The target is a histidine kinase from Methylobacterium, or possibly one domain of it: MSNVVPLLRPRPAPDAAARATASVVSDLVTIAEQLHDIGARAAFLGRPRGETERTVQMVLDAVTSIERALDTITDGGDYTPF

The starting design is a 76-residue minibinder: SEAELAAALLEVLEQLDDEELDAAARENLRETERKKREIKRKYPGERTSKGYRREMRELLRSFRRFQNVSFAVRRQ

Predicted complex (target, then binder):
């Protein structure tokens, strides 16, 4: 039987993984807030209604997608050592 | 439910002419911005907390609902 002592050692520290996760979450929150602001500004550009509706809906859909990604990361986001 | 909220909003907005709809949409934006500031005040430095994200997501959903119904009324 071969015992591999490094089984418990080569893994990255849990706080490093937590910091990486926190950085991604923070960036996604920032981007989502910026896109929300952009969507709000697009609603009042004075462009034709069809263009405006499509633009606003697509930008807000992007925000919704980011919120779903955030739910995935934070709901299953305990530290997972590798 | 989202459908019930959208239907209630539609009943209100479809009675408005274009000028009134525009004023209502601008007021909705001002209220959304005010509520965003209130949420940030409630959660200082906590932009990734579950409470902050939940309240901001609900605010986005409400803003989006208003825009979608307003566009539906204006397509006439």
């Amino acid at each position: 039987m071969s015992n591999v002592v490094p089984l418990l050692r080569p893994r990255p520290a849990p706080d490093a993984a937590a910091r990486a996760t926190a950085s991604v979450v923070s960036d996604l929150v920032t981007i989502a807030e910026q896109l929300h602001d952009i969507g709000a500004r697009a609603a009042f550009l004075g462009r034709p209604r069809g263009e405006t509706e499509r633009t606003v809906q697509m930008v807000l859909d992007a925000v919704t997608s980011i919120e779903r990604a955030l739910d995935t990361i934070t709901d299953g986001g305990d530290y997972t050592p590798f | 439910s989202e459908a019930e909220l959208a239907a209630a909003l539609l009943e209100v907005l479809e009675q408005l002419d274009d000028e009134e709809l525009d004023a209502a949409a601008r007021e909705n934006l001002r209220e959304t911005e005010r509520k965003k500031r209130e949420i940030k005040r409630k959660y200082p430095g906590e932009r990734t907390s579950k409470g902050y994200r939940r309240e901001m997501r609900e605010l986005l959903r409400s803003f989006r609902r208003f825009q979608n119904v307003s566009f539906a009324v204006r397509r006439q």

The target's site is helical, mixing acidic residues such as Glu33, Asp37 and Glu67 with nonpolar ones such as Phe44, Val56 and Val63. The binder meets it with helix 2, helix 3 and the loop between them. All structures and outcomes here are computed predictions, not measurements. Every change is to the binder, and each mutant is built from and compared with the incumbent, the best design so far.

Problem: Is Arg47Leu/Arg64Tyr likely to strengthen binding?

Solution: No, it is predicted to be neutral. In the loop, Leu47 gives up a hydrogen bond to target Thr30 and a salt bridge to target Glu33. On helix 3, Tyr64 trades a salt bridge with target Asp61 for hydrogen bonds to the target backbone at His36 and Ala40. Gains may offset losses, and the starting design stays.

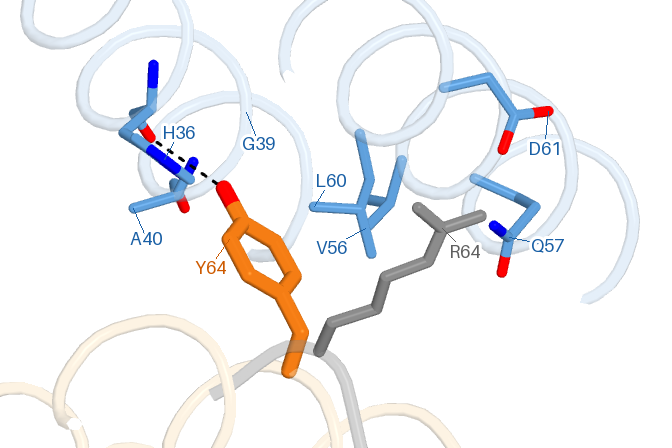
Arg64Tyr near target His36, Ala40 and Asp61, with the old side chain gray, the new one orange and target residues blue. Here and below, any dashes link polar atoms that lie close in one sampled model; only those that persist from model to model count as bonds in the text.

Problem: What happens to binding with Arg75Ser?

Solution: It is roughly unchanged in the prediction. Serine on helix 3 loses the salt bridge to target Glu53, while binder Lys36 gains a hydrogen bond to target His36. That bridge appears dispensable, but the change is not kept.

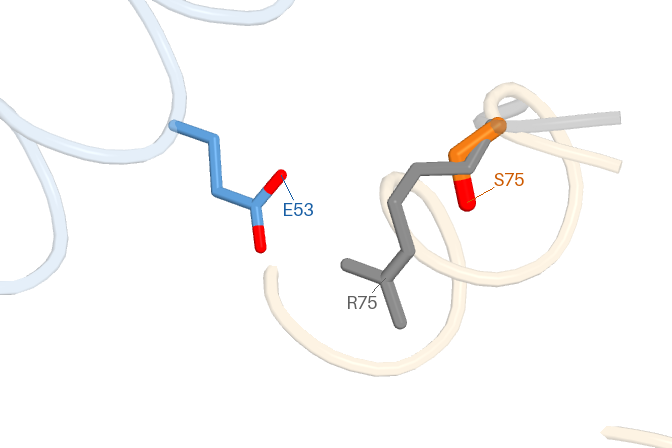
Arg75Ser beside target Glu53.

Problem: Tighter or looser binding after Leu60Met/Phe71Met?

Solution: Neither, as modelled, so the incumbent stands. On helix 3, Met60 still lies against target His36 but exchanges target Val63 for Glu33. Met71 keeps target Glu53 while losing Thr52 and Val56. The flexible methionines seem to redistribute packing without improving it.

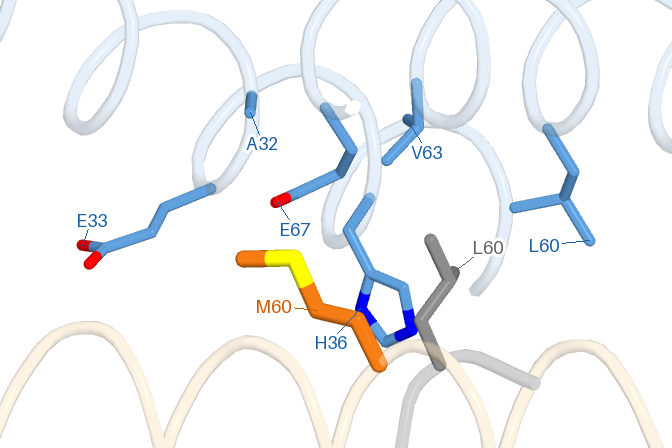
Leu60Met with target Glu33, His36 and Val63.

Problem: Is Leu60Phe/Arg74Tyr likely to strengthen binding?

Solution: Yes, binding is predicted to improve, and this mutant becomes the incumbent. Phe60 keeps leucine's contacts with target His36 and Val63 and adds Glu33. Near the end of helix 3, Tyr74 hydrogen-bonds to target Arg49, where arginine puts like charges together. Fuller packing, relief of repulsion or both could be responsible.

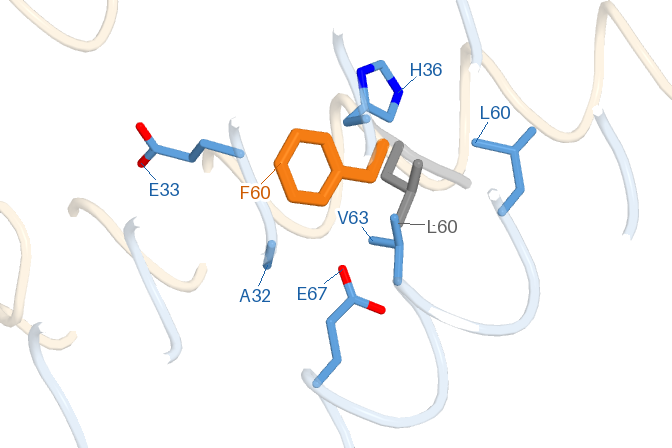
Leu60Phe with target Glu33, His36 and Val63.

Problem: What happens to binding if we go with Arg26Lys?

Solution: Predicted binding hardly moves, and arginine stays. Both side chains rest against target Phe44 from helix 2, so exchanging one long, positive residue for another plausibly preserves the contact.

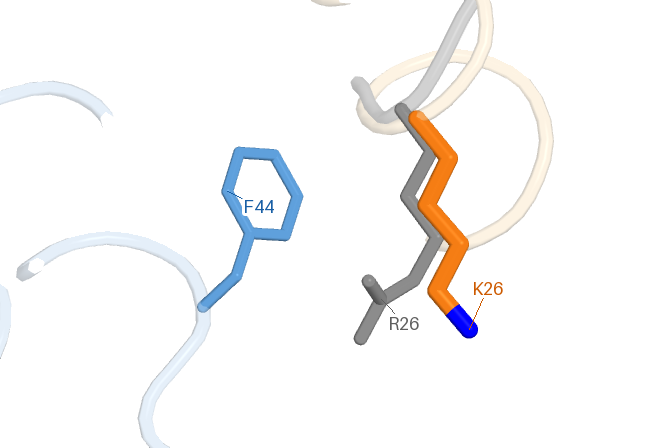
Arg26Lys beside target Phe44.

Problem: Tighter or looser binding after Arg26Met/Phe71Ile?

Solution: Looser, by prediction, and the pair is dropped. Met26 still touches target Phe44. Ile71 loses target Thr52 and Val56 and picks up Gln57, while other contacts shift along helix 3. Branched isoleucine may fit less well than a ring, though neither change is tested alone.

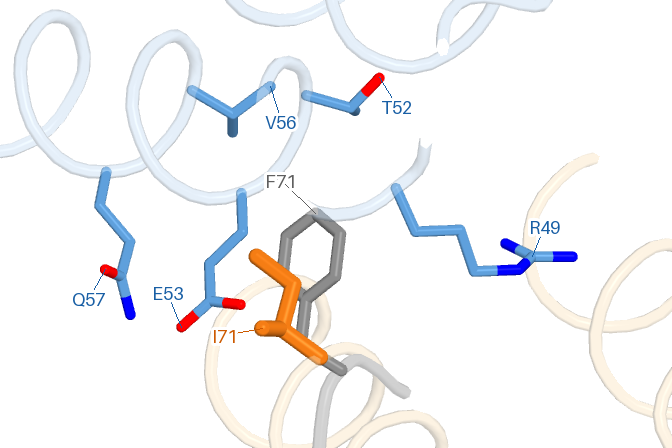
Phe71Ile among target Thr52, Glu53, Val56 and Gln57.

Problem: Is Arg26Glu likely to strengthen binding?

Solution: No, the computed effect is neutral, and the incumbent remains. Glutamate meets target Phe44 as arginine does, suggesting that charge matters little at this position.

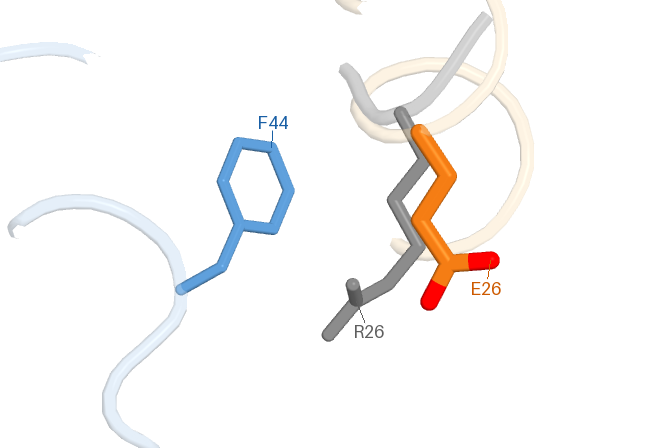
Arg26Glu beside target Phe44.

Problem: What happens to binding with Arg57Tyr?

Solution: Nothing much is predicted, so Arg57 stays. On helix 3, tyrosine replaces a salt bridge to target Asp71 with packing against target Glu67, and binder Arg64 loses a hydrogen bond to the target backbone. The new packing may roughly compensate.

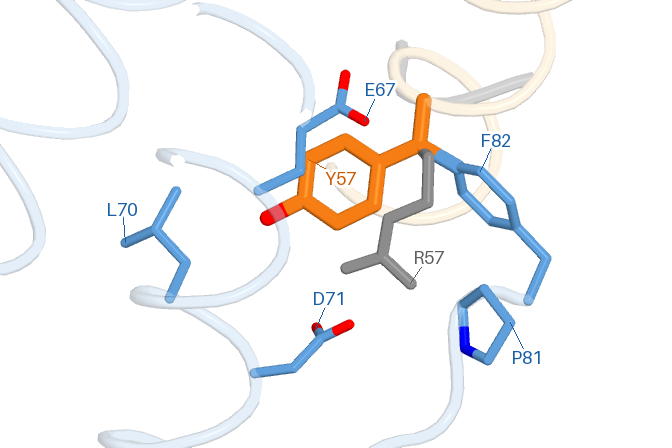
Arg57Tyr near target Glu67, Leu70 and Asp71.

Problem: Tighter or looser binding after Phe71Trp?

Solution: Tighter, as modelled, and Trp71 joins the incumbent. The larger ring keeps target Glu53 and Val56 and reaches Gln57 in place of Thr52. Isoleucine also reaches target Gln57, so the benefit more plausibly comes from a broad aromatic face that still covers target Val56.

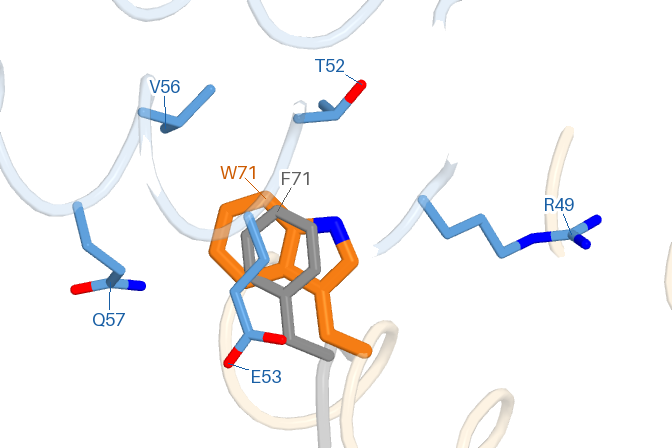
Phe71Trp among target Thr52, Glu53, Val56 and Gln57.

Problem: Is Lys36Met likely to strengthen binding?

Solution: No, predicted binding is far weaker, and lysine is retained. From helix 2, Lys36 forms a salt bridge with target Asp37, whereas methionine only grazes target His36. Methionine is similarly slender but uncharged, which points to the charge pair as what matters.

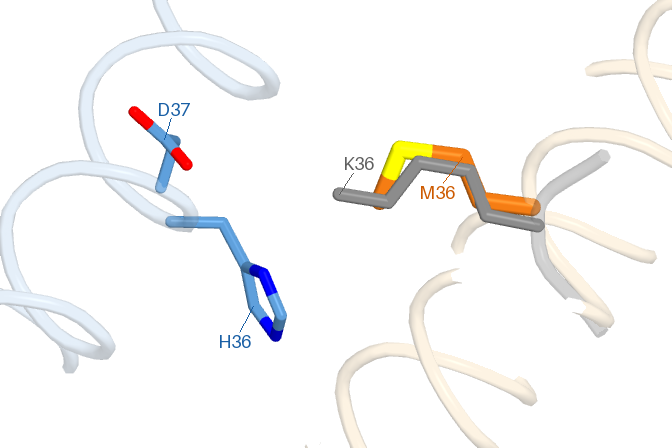
Lys36Met near target His36 and Asp37.

Problem: What happens to binding if we go with Phe60Arg?

Solution: It is predicted to improve, making this the new incumbent. Arg60 still presses against target His36 and Val63, and trades contact with target Glu33 for a salt bridge to Glu67. Its hydrocarbon stem probably supplies the packing while its charged tip suits the acidic surface. Binder Arg47 also regains its hydrogen bond to target Thr30.

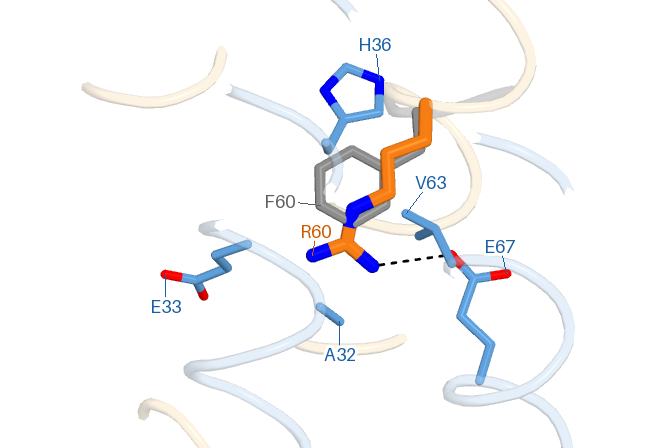
Phe60Arg with target His36, Val63 and Glu67.

Problem: Tighter or looser binding after Lys40His/Arg60Leu?

Solution: Much looser in the prediction, so neither is kept. On helix 2, the shorter, mostly neutral His40 loses the salt bridge to target Glu33. Leu60 preserves its packing but loses the bridge to target Glu67, and some contacts elsewhere slip. Both lost charges may contribute, in unknown shares.

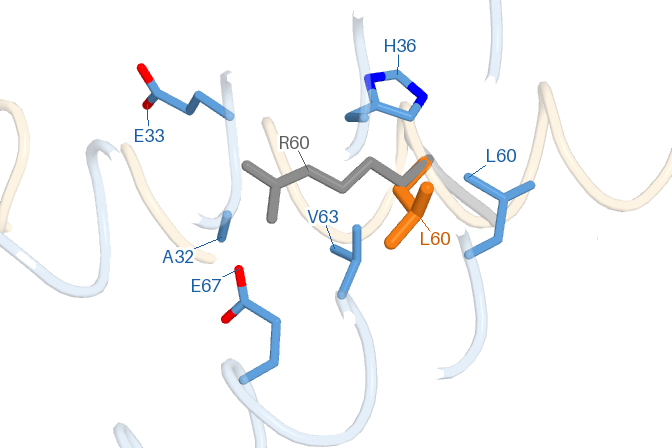
Arg60Leu with target His36, Val63 and Glu67.

Problem: Is Lys36Asn likely to strengthen binding?

Solution: No, it is expected to weaken it, and the incumbent holds. Asparagine loses the bridge to target Asp37 and finds no lasting partner. Polarity alone apparently cannot replace lysine's charge and reach.

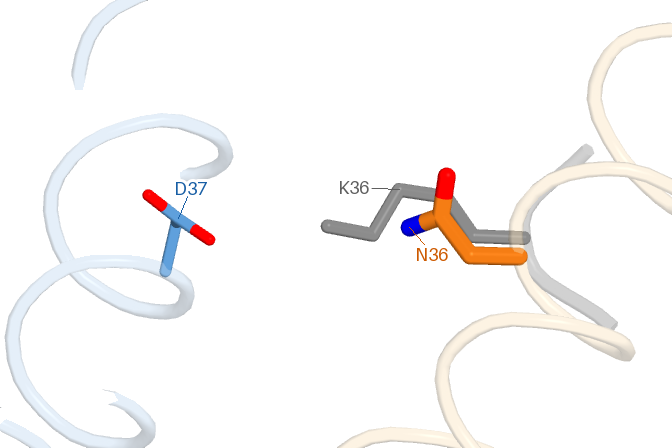
Lys36Asn beside target Asp37.

Problem: What happens to binding with Tyr74Trp?

Solution: Computed binding is about the same, and tyrosine stays. In the incumbent, Tyr74 now simply lies against target Arg49, as does tryptophan. Either ring seems an adequate neighbour for that positive side chain.

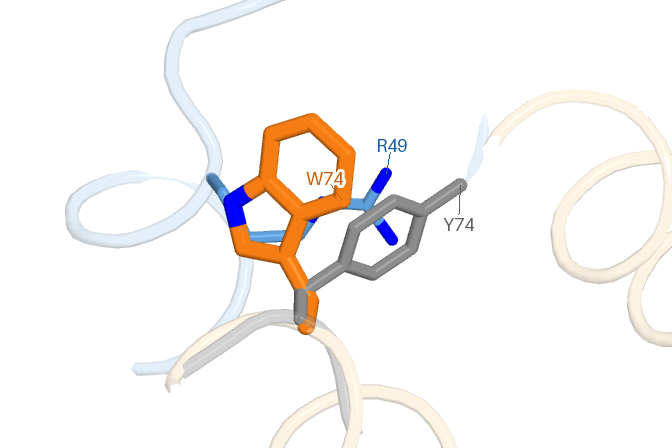
Tyr74Trp beside target Arg49.

Problem: Tighter or looser binding after Ala25Val?

Solution: Far looser, as modelled, so alanine remains. Ala25 on helix 2 sits against target Phe44, yet the larger valine makes no persistent target contact. Its branched side chain may prevent a close approach, and valine is also less suited to helices.

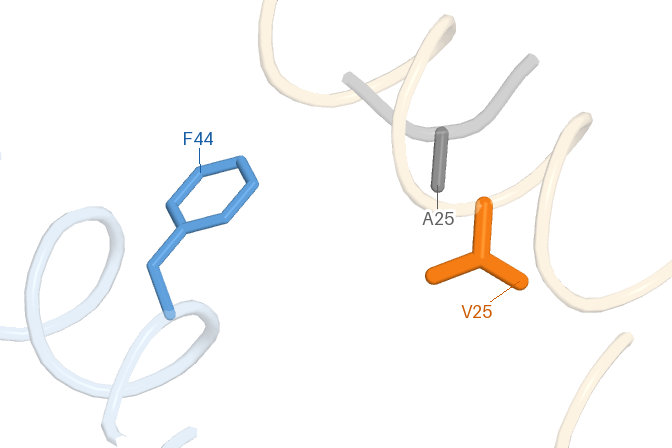
Ala25Val beside target Phe44.

Problem: Is Arg60Val likely to strengthen binding?

Solution: No, weaker binding is predicted, and Arg60 is retained. Valine still contacts target His36 and Val63 but cannot form the bridge to Glu67. This single change supports the idea that arginine's charge adds something beyond packing.

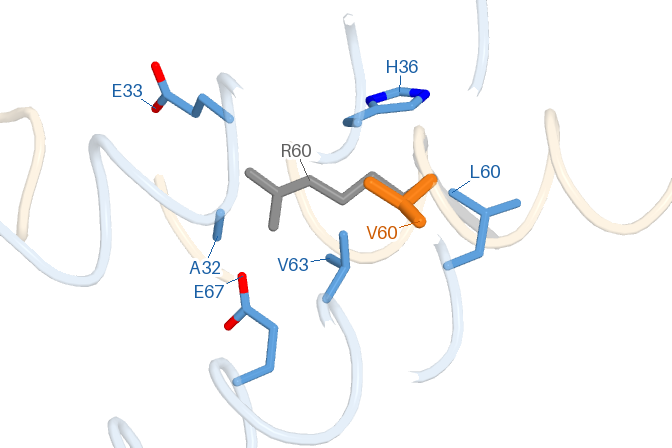
Arg60Val with target His36, Val63 and Glu67.

Problem: What happens to binding if we go with Arg47Ser/Arg75Tyr?

Solution: The prediction is roughly unchanged, so the pair is not adopted. Ser47 loses the hydrogen bond to target Thr30 and only brushes target Val29. Tyr75 replaces the salt bridge to target Glu53 with packing and hydrogen bonding, and also bonds to the target backbone at Arg49 and Gly50. The exchanges may balance.

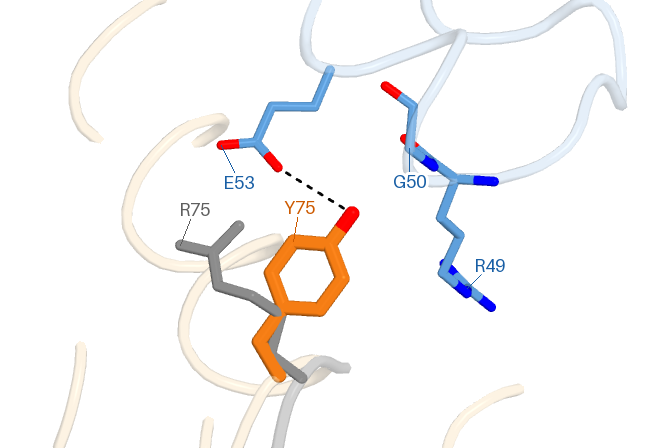
Arg75Tyr near target Arg49, Gly50 and Glu53.

Problem: Tighter or looser binding after Arg26Leu?

Solution: Neither, by prediction, and the incumbent is unchanged. Leucine leans on target Phe44 like every other residue tried here, so a nonpolar side chain seems to offer no advantage.

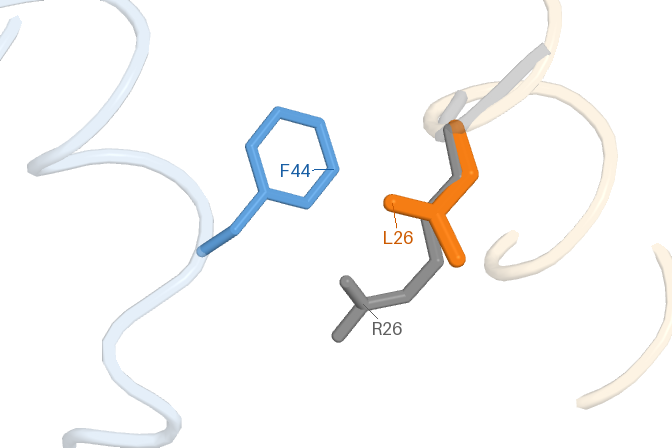
Arg26Leu beside target Phe44.

The best design overall carries Leu60Arg/Phe71Trp/Arg74Tyr: SEAELAAALLEVLEQLDDEELDAAARENLRETERKKREIKRKYPGERTSKGYRREMRELRRSFRRFQNVSWAVYRQ

It is predicted to bind far better than the starting design, with a confidently modelled interface.

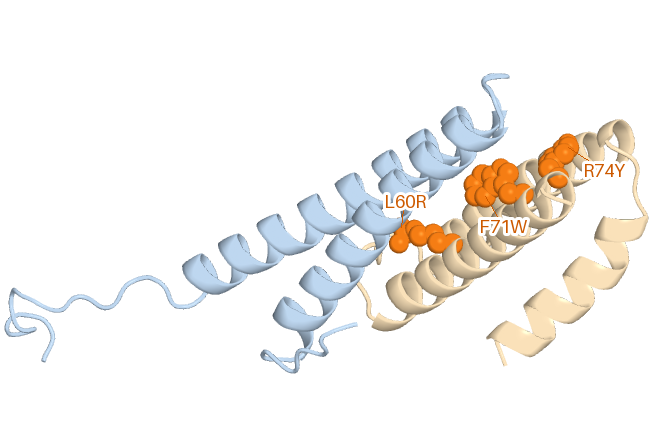
The final complex, with the target pale blue, the binder pale orange and side chains that differ from the start as orange spheres.

Against this target, the predictions favor long, positive side chains facing the acidic residues. Binder Lys36 pairs with target Asp37, and binder Arg60 pairs with target Glu67 while packing against target His36 and Val63. Binder Lys40, opposite target Glu33, probably belongs with them, although it is never changed alone.

They also favor a small alanine at binder position 25 against target Phe44, and a broad tryptophan at position 71 over target Glu53, Val56 and Gln57. An aromatic residue at binder position 74 suits target Arg49, though its benefit is not isolated. Binder positions 26, 47, 57, 64 and 75 appear more tolerant. The changes to avoid are removing the charge at 36 or 60, putting valine at 25 and, less certainly, putting isoleucine at 71.